Shaping a nanobody against a bacterial DUF4825 protein

A leucine stands out from a helix of this bacterial DUF4825 domain-containing protein, next to an exposed strand where glutamates alternate with greasy side chains. The binder is a nanobody that lies across both helix and strand. All structures and effects on binding described here come from computation, and none has been measured.

The target: MKKSAIAAFLLVMLSGCMSDSQAGTLFEYEGTLIGNNSDVLAIVNGIENGSSVEEIELHTKEKPYGLTIHYADVPDGKVERWTRENAGRLFTLIDNVEDVDMVIASETYAYSRKEMEKELGKSFDEVTTVDQWKEVQEWIN

The starting nanobody: QVQLQESGGGLVQAGGSLRLSCAASGSTIISLEAGWYRQAPGKQREFVAISFLNTIMQAGSVKGRFTISRDNAKNTVYLQMNSLEPEDTAVYYCNVLKSGRDYWGQGTQVTVSA

Computed backbone of the complex, before any changes:
């Protein structure tokens, strides 16, 4: 049974807030491949504003692989900040996703793994511990 | 134990439509991931769509053509397939994830002729 304890924890995550305990549990998904559809769903629903996700598109027919997330009823403020933070979390947890698009009220916030890693001077693959995972937000700010 | 029975497959010309049904027994599926995968001869099983609570996940290649839905009173999940293409030819399998275990139906054949 892969990650059954995380499934129960993800129901709590439907509140849309991420606590320290919730963050540690989510890191158990580190190393997910985009073809693991149930794990990708769990990750997307478990990161910030995950309870407001109504649709996820997986673009895996040909490389580079992509993920498009459609949100409804999200707060107005700091959208660029929280979407950028979510992109960093997704690139950390999902090894083979290159592009993440987050669609909010017809606006698209697009992120590239390679572009973010270039801007940061770091690879998301360097995150190997729970403590580093909790600091990903600081890396991308 | 979850038991799944697919129906609704068949032969259809390109551009046509089919609706697949997956009736579940042995457990209610209202609060479970339920969805559709497909496998063409000689290829690996491919993700099509899943539904879980308020979220739908689908392959980008079927967005706008396929729609997943449920009828909770009938404990059934559906796949409406429009604008079918020959590349959609495959055996379509219903899937439910319960307690970390995947349950699969026997599959229903969809054949799309040019």
């Amino acid at each position: 049974m892969k990650k059954s304890a995380i499934a129960a924890f993800l129901l709590v995550m439907l509140s849309g807030c991420m606590s320290d305990s919730q963050a540690g549990t989510l890191f158990e998904y580190e190393g997910t491949l985009i073809g693991n559809n149930s794990d990708v769903l769990a990750i997307v629903n478990g990161i910030e504003n995950g309870s407001s996700v109504e649709e996820i598109e997986l673009h895996t027919k040909e490389k580079p692989y992509g993920l498009t997330i459609h949100y409804a009823d999200v707060p107005d403020g700091k959208v660029e900040r929280w979407t950028r933070e979510n992109a960093g979390r997704l690139f950390t947890l999902i090894d083979n996703v290159e592009d993440v698009d987050m669609v909010i009220a017809s606006e698209t916030y697009a992120y590239s793994r390679k572009e973010m890693e270039k801007e940061l001077g770091k690879s998301f693959d360097e995150v190997t511990t729970v403590d580093q995972w909790k600091e990903v937000q600081e890396w991308i700010n | 134990q979850v038991q799944l029975q697919e129906s609704g497959g068949g032969l259809v010309q390109a551009g046509g439509s089919l609706r697949l049904s997956c009736a579940a027994s042995g457990s209610t599926i209202i609060s479970l991931e339920a969805g559709w995968y497909r496998q063409a001869p000689g290829k690996q099983r491919e993700f099509v769509a899943i539904s879980f609570l308020n979220t739908i996940m689908q392959a980008g290649s079927v967005k706008g053509r396929f729609t997943i839905s449920r009828d909770n009173a009938k404990n059934t999940v559906y796949l409406q397939m429009n604008s079918l293409e020959p590349e959609d030819t495959a055996v379509y399998y219903c899937n439910v994830l319960k307690s970390g275990r995947d349950y699969w139906g026997q599959g229903t054949q969809v054949t799309v002729s040019a």

Numbering is sequential along each chain, not an antibody scheme. Edits are always to the binder, and each variant is compared with the baseline, the best design so far.

The first variant combines T55E and L97G. In the binder's CDR2 loop, Thr55 rests on target Leu41 and Ile56 and hydrogen-bonds to the backbone of target Val53, while Leu97 in CDR3 grazes target Ser38. The pair is predicted to be severely damaging, leaving no reliable binding mode. Glutamate may fit poorly against these greasy residues, though the glycine could also loosen CDR3.

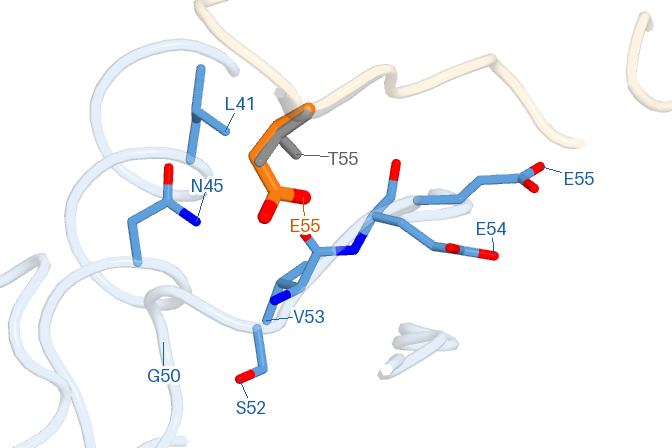
T55E near target Leu41 and Val53, overlaid on the baseline pose, with the old side chain gray, the new one orange and target residues blue. The close-ups each come from a single predicted structure, whose polar contacts are dashed; the discussion ignores those that don't recur across predictions.

T55A comes with M57S. Beside Thr55, binder Met57 spans helix and strand, touching target Asn37, Val40, Leu41, Ile56 and Leu58. This variant is predicted to be strongly deleterious, and its placement becomes uncertain. Shortening both side chains probably empties the hydrophobic center of the interface.

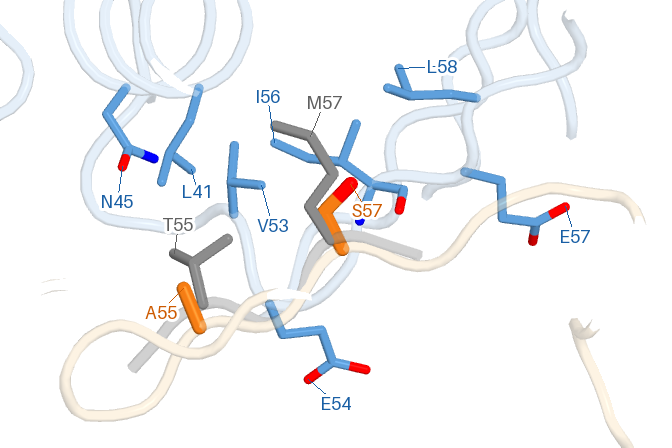
M57S and T55A overlaid on the baseline pose, near target Leu41, Ile56 and Leu58.

F52Y and L53Y put two tyrosines in CDR2, where Phe52 leans on target Leu41 and Leu53 brushes target Leu11. Together they are predicted to be highly damaging. With no dependable model of the complex, neither can be singled out.

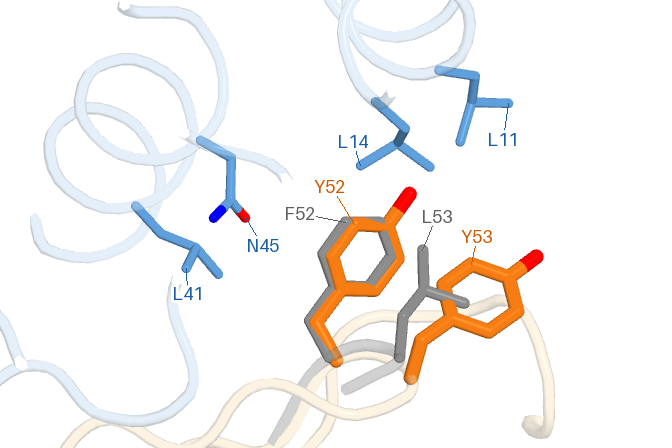
F52Y and L53Y overlaid on the baseline pose, near target Leu11 and Leu41.

Next come I56T and G100L. Binder Ile56 pairs its backbone with target Glu54 and Ile56, while Gly100 in CDR3 has no stable contact. The combination is predicted to be deleterious. Threonine keeps the pairing and adds a hydrogen bond to the target Glu54 backbone, and leucine reaches target Ser4. Despite these and other gains, binder Tyr37 loses its hydrogen bond to target Asn37, which may explain the cost.

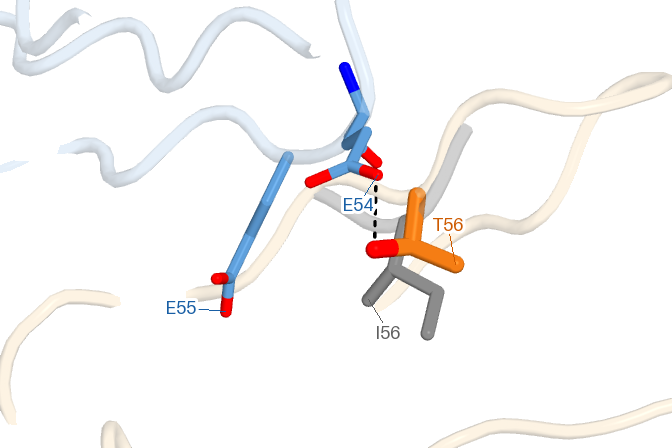
I56T beside target Glu54 and Glu55.

N54S and S99T alter binder residues that only skim the target, Asn54 at Val53 and Glu54, and Ser99 at Met1. They are predicted to be neutral. The new serine is just as peripheral and the threonine makes no lasting contact, so the baseline stays.

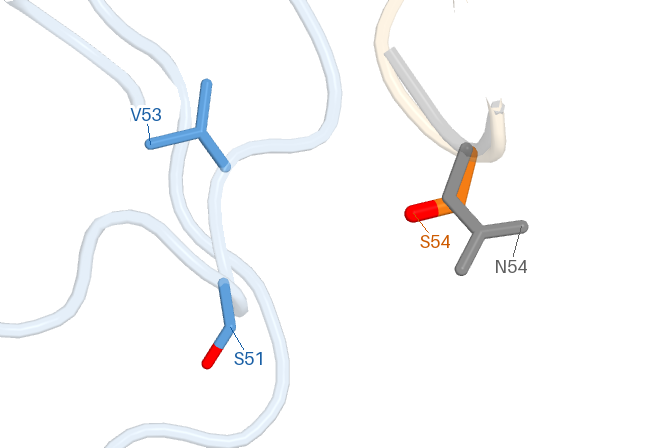
N54S near target Ser51 and Val53.

M57I changes the methionine between helix and strand, and A59V enlarges an alanine that lightly touches target Leu58. The result is predicted to be very damaging. Both new residues keep the same neighbors, but the binder shifts. Side chains that branch close to the backbone may be too awkward for this space.

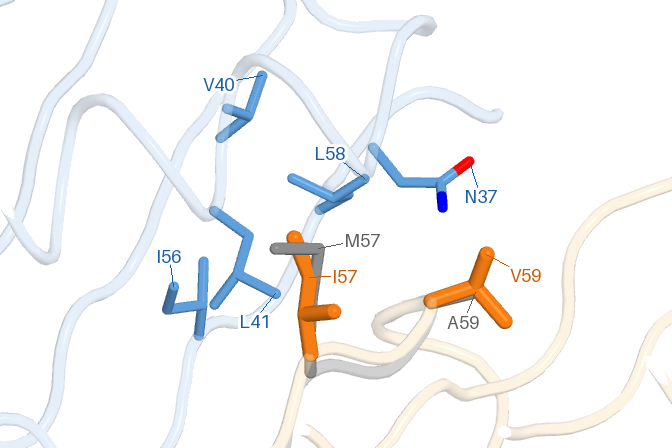
M57I and A59V among target Asn37, Val40, Leu41, Ile56 and Leu58.

E33N is paired with I50P. Glu33 in CDR1 hydrogen-bonds to target Ser38 and lies against Leu41, while Ile50 in CDR2 just reaches target Asn37 and Leu41. These edits are predicted to be sharply deleterious, with no convincing docked position. Asparagine may be too short, or proline may distort the start of CDR2.

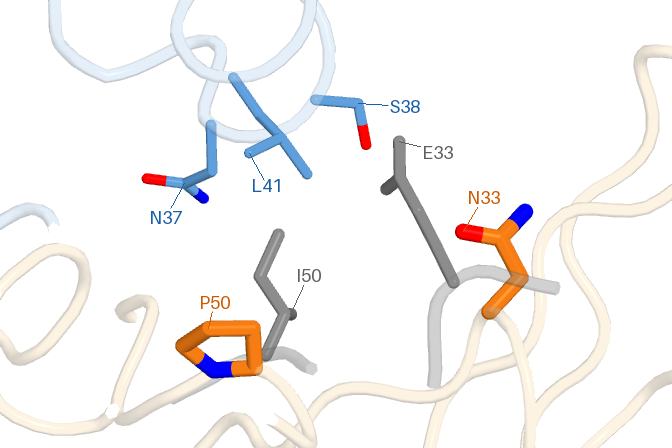
E33N and I50P overlaid on the baseline pose, near target Asn37, Ser38 and Leu41.

A59K and G100S revisit the alanine beside target Leu58 and the glycine without a stable partner. This pairing is predicted to be severely damaging, and no clear pose survives. The old contacts explain little, although binder position 59 may lack room for anything much larger than alanine.

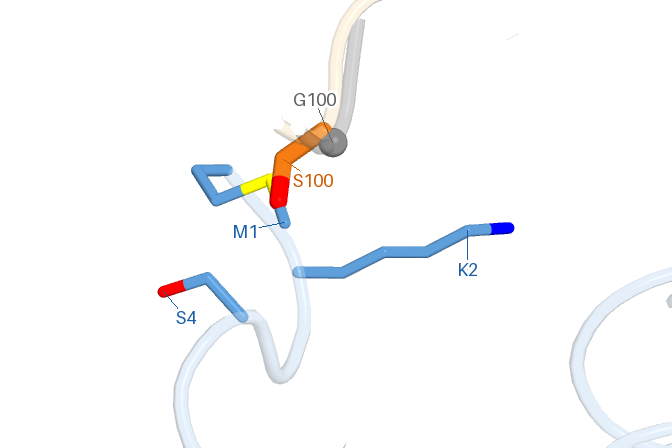
G100S overlaid on the baseline pose, near target Met1, Lys2 and Ser4.

F52G strips the ring from target Leu41, and L97D replaces the leucine near target Ser38. Both together are predicted to be tolerated, leaving the baseline unchanged. Glycine hardly meets Leu41, and aspartate skims target Lys2 and Ser38. Binder Thr55 gains a hydrogen bond to target Asn45 and packs against Val53, perhaps offsetting the missing ring.

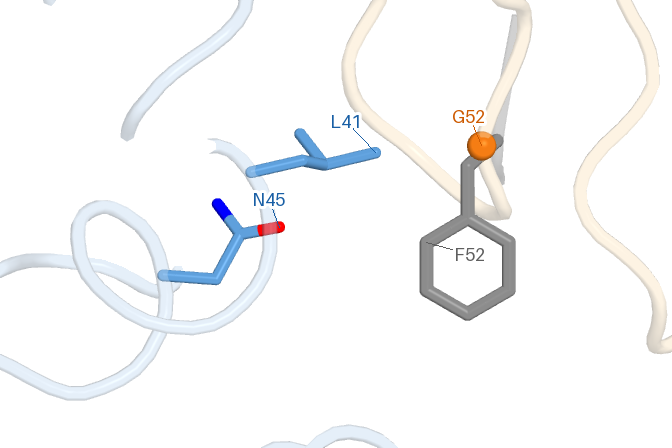
F52G near target Leu41 and Asn45.

F52L and T55A trim two binder residues that cover target Leu41. The variant is predicted to be strongly deleterious and has no trustworthy pose. Since removing the ring altogether is tolerated in the previous variant, suspicion falls on losing threonine, with its packing and its hydrogen bond.

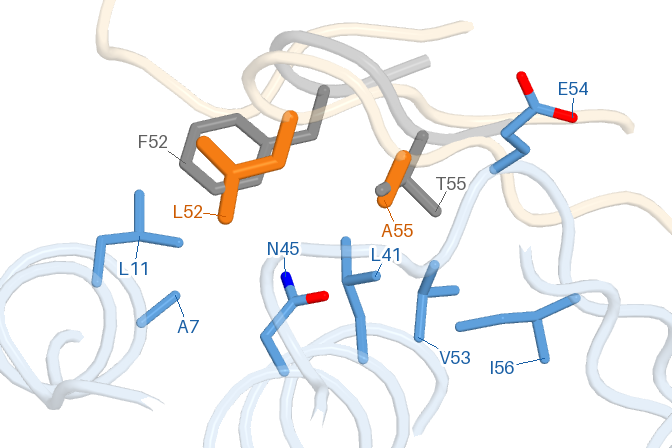
T55A and F52L near target Leu41, Asn45, Val53 and Ile56.

F52Y returns, now with N54K, changing the ring on target Leu41 and the asparagine near target Val53 and Glu54. The pair is predicted to be advantageous and becomes the baseline. Tyrosine keeps the Leu41 contact, while lysine hydrogen-bonds to the backbone of target Ser51 and may also suit the acidic strand nearby. The credit cannot be divided, but the earlier double-tyrosine result now points toward L53Y.

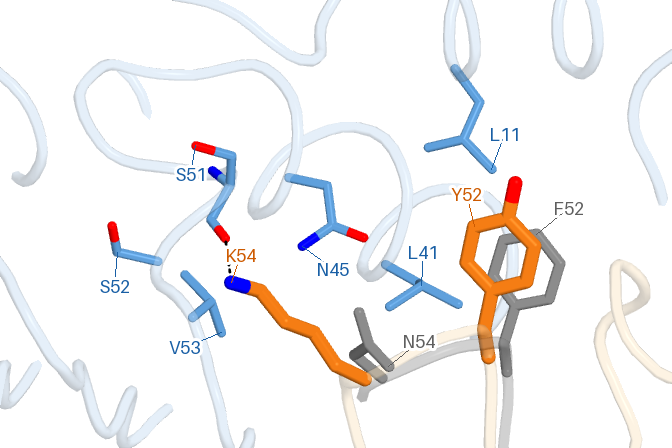
F52Y and N54K near target Leu41, Asn45 and Ser51.

S99D and D102H change CDR3 residues that have no steady contact in this baseline. They are predicted to be beneficial, and both are carried forward. Aspartate still has no partner, and histidine only brushes target Ser38. Elsewhere, binder Ile50 settles on target Leu41 and Thr55 hydrogen-bonds to target Asn45, so the gain may be indirect.

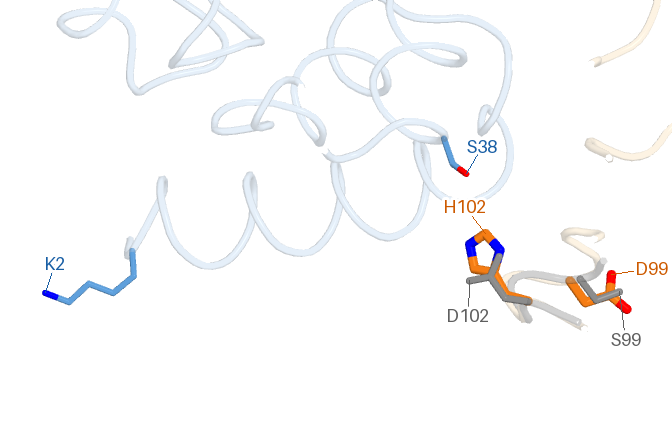
D102H and S99D with target Lys2 and Ser38.

M57Y and H102N replace the central methionine and the histidine at the edge of target Ser38. The outcome is predicted to be highly deleterious, with no well-defined complex. A rigid ring probably cannot follow the groove as methionine does, though the asparagine may contribute.

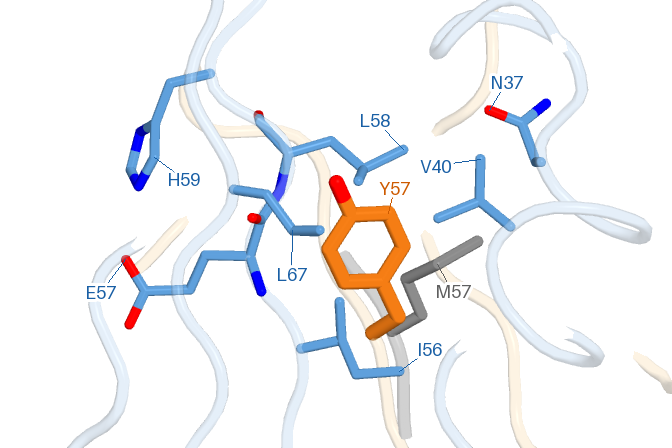
M57Y overlaid on the baseline pose, near target Asn37, Val40, Ile56 and Leu58.

E33P and L97Y alter the glutamate bonded to target Ser38 and the leucine that grazes it. This variant is predicted to be damaging. Proline makes no stable contact, tyrosine stays marginal, and the recent Ile50 and Thr55 gains disappear. Losing the glutamate's hold on the helix is a plausible cause.

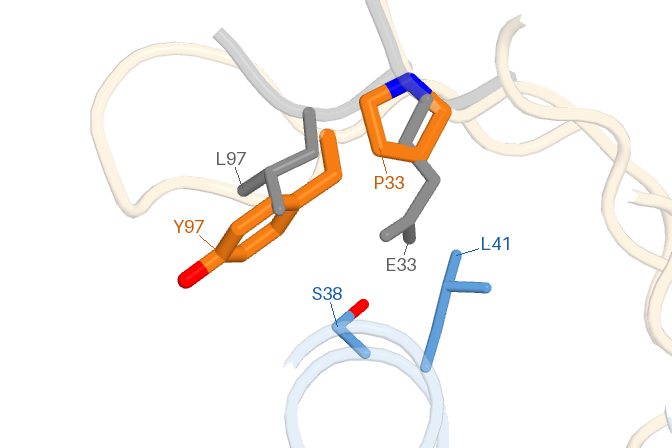
E33P and L97Y near target Ser38 and Leu41.

Y52M and K54F exchange the tyrosine on target Leu41 and the lysine, which in this baseline only skims target Ser51, Val53 and Glu54. The swap is predicted to be deleterious. Methionine barely reaches Leu41 and phenylalanine finds little to hold, although binder Met57 regains contact with target Val40. A greasy ring may be ill suited to this polar rim.

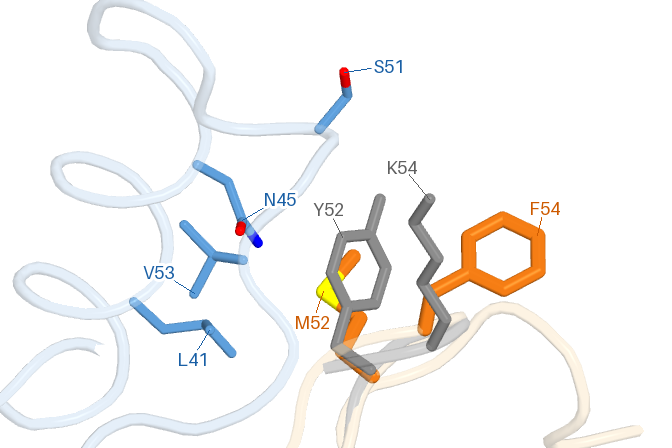
Y52M and K54F near target Leu41, Ser51 and Val53.

I30A shortens a CDR1 residue with no steady contact. Q58I comes with it, replacing a glutamine that hydrogen-bonds to target Glu55 and pairs its backbone with target Ile56 and Leu58. These edits are predicted to be advantageous and join the baseline. Isoleucine keeps the pairing and lies against target Glu55 and Glu57, while binder Ile50 eases off Leu41. Isoleucine favors strands and can pack on the carbon stems of glutamates, which may explain the gain, but the still uninvolved alanine is not tested separately.

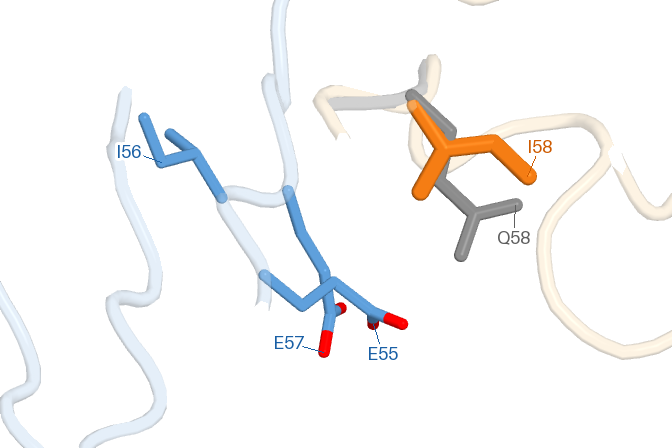
Q58I beside target Glu55, Ile56 and Glu57, with the old binder overlaid on the new pose.

Y52W and I58Y enlarge the side chains on target Leu41 and on those glutamates. The bulkier pair is predicted to be damaging. Tryptophan only brushes target Leu41 and Asn45, and tyrosine keeps the backbone pairing and target Glu55 but loses Glu57. Both rings seem to fit less closely.

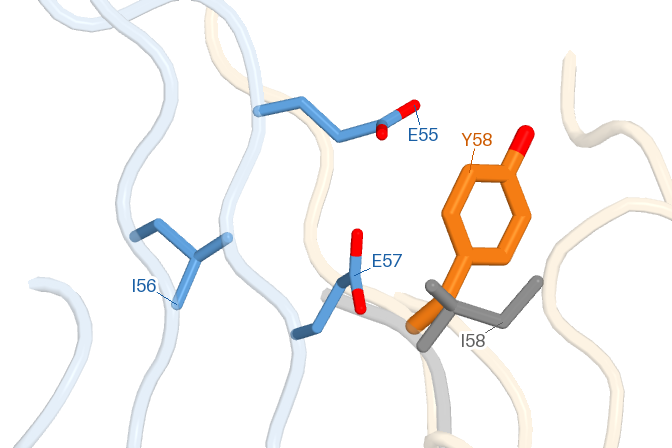
I58Y beside target Glu55, Ile56 and Glu57.

The best design carries I30A, F52Y, N54K, Q58I, S99D and D102H. Its interface is modelled with confidence, and it is predicted to bind far better than the start.

The final nanobody: QVQLQESGGGLVQAGGSLRLSCAASGSTIASLEAGWYRQAPGKQREFVAISYLKTIMIAGSVKGRFTISRDNAKNTVYLQMNSLEPEDTAVYYCNVLKDGRHYWGQGTQVTVSA

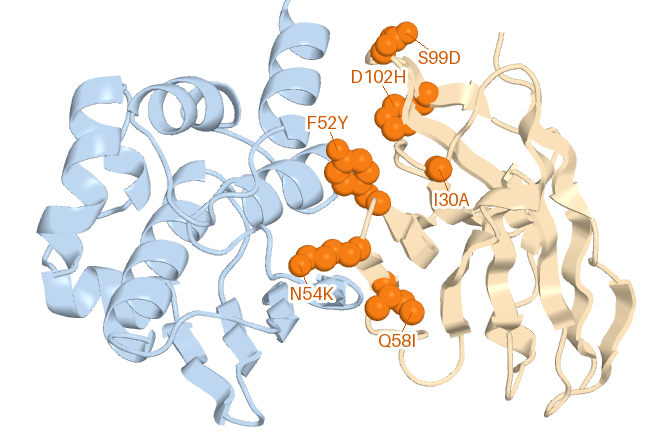
The final complex, with the target pale blue, the binder pale orange and the changed side chains as orange spheres.

The predictions favor a binder that pairs with the target's strand and covers the neighboring helix. The backbones of binder residues 56, 58 and 60 bond to target Glu54, Ile56 and Leu58. Flexible, greasy Met57 fills the groove, and small, polar Thr55 packs on target Leu41 while bonding to Asn45 and the Val53 backbone.

Around that center, the favored design places isoleucine at binder position 58 and the framework's Lys63 against target Glu55 and Glu57, the lysine forming salt bridges. Binder Glu33 and Tyr37 supply hydrogen bonds to target Ser38 and Asn37, and Phe47 packs on target Asn37 and Leu58. Tyrosine at binder position 52 and lysine at 54 suit the rim, although the ring is not always needed.

Because the edits come in pairs, the cautions are inferences. The predictions argue against replacing binder Thr55 or Met57, shortening Glu33, enlarging Ala59, putting proline at 50, or using the bulkier rings tried at 52 and 58.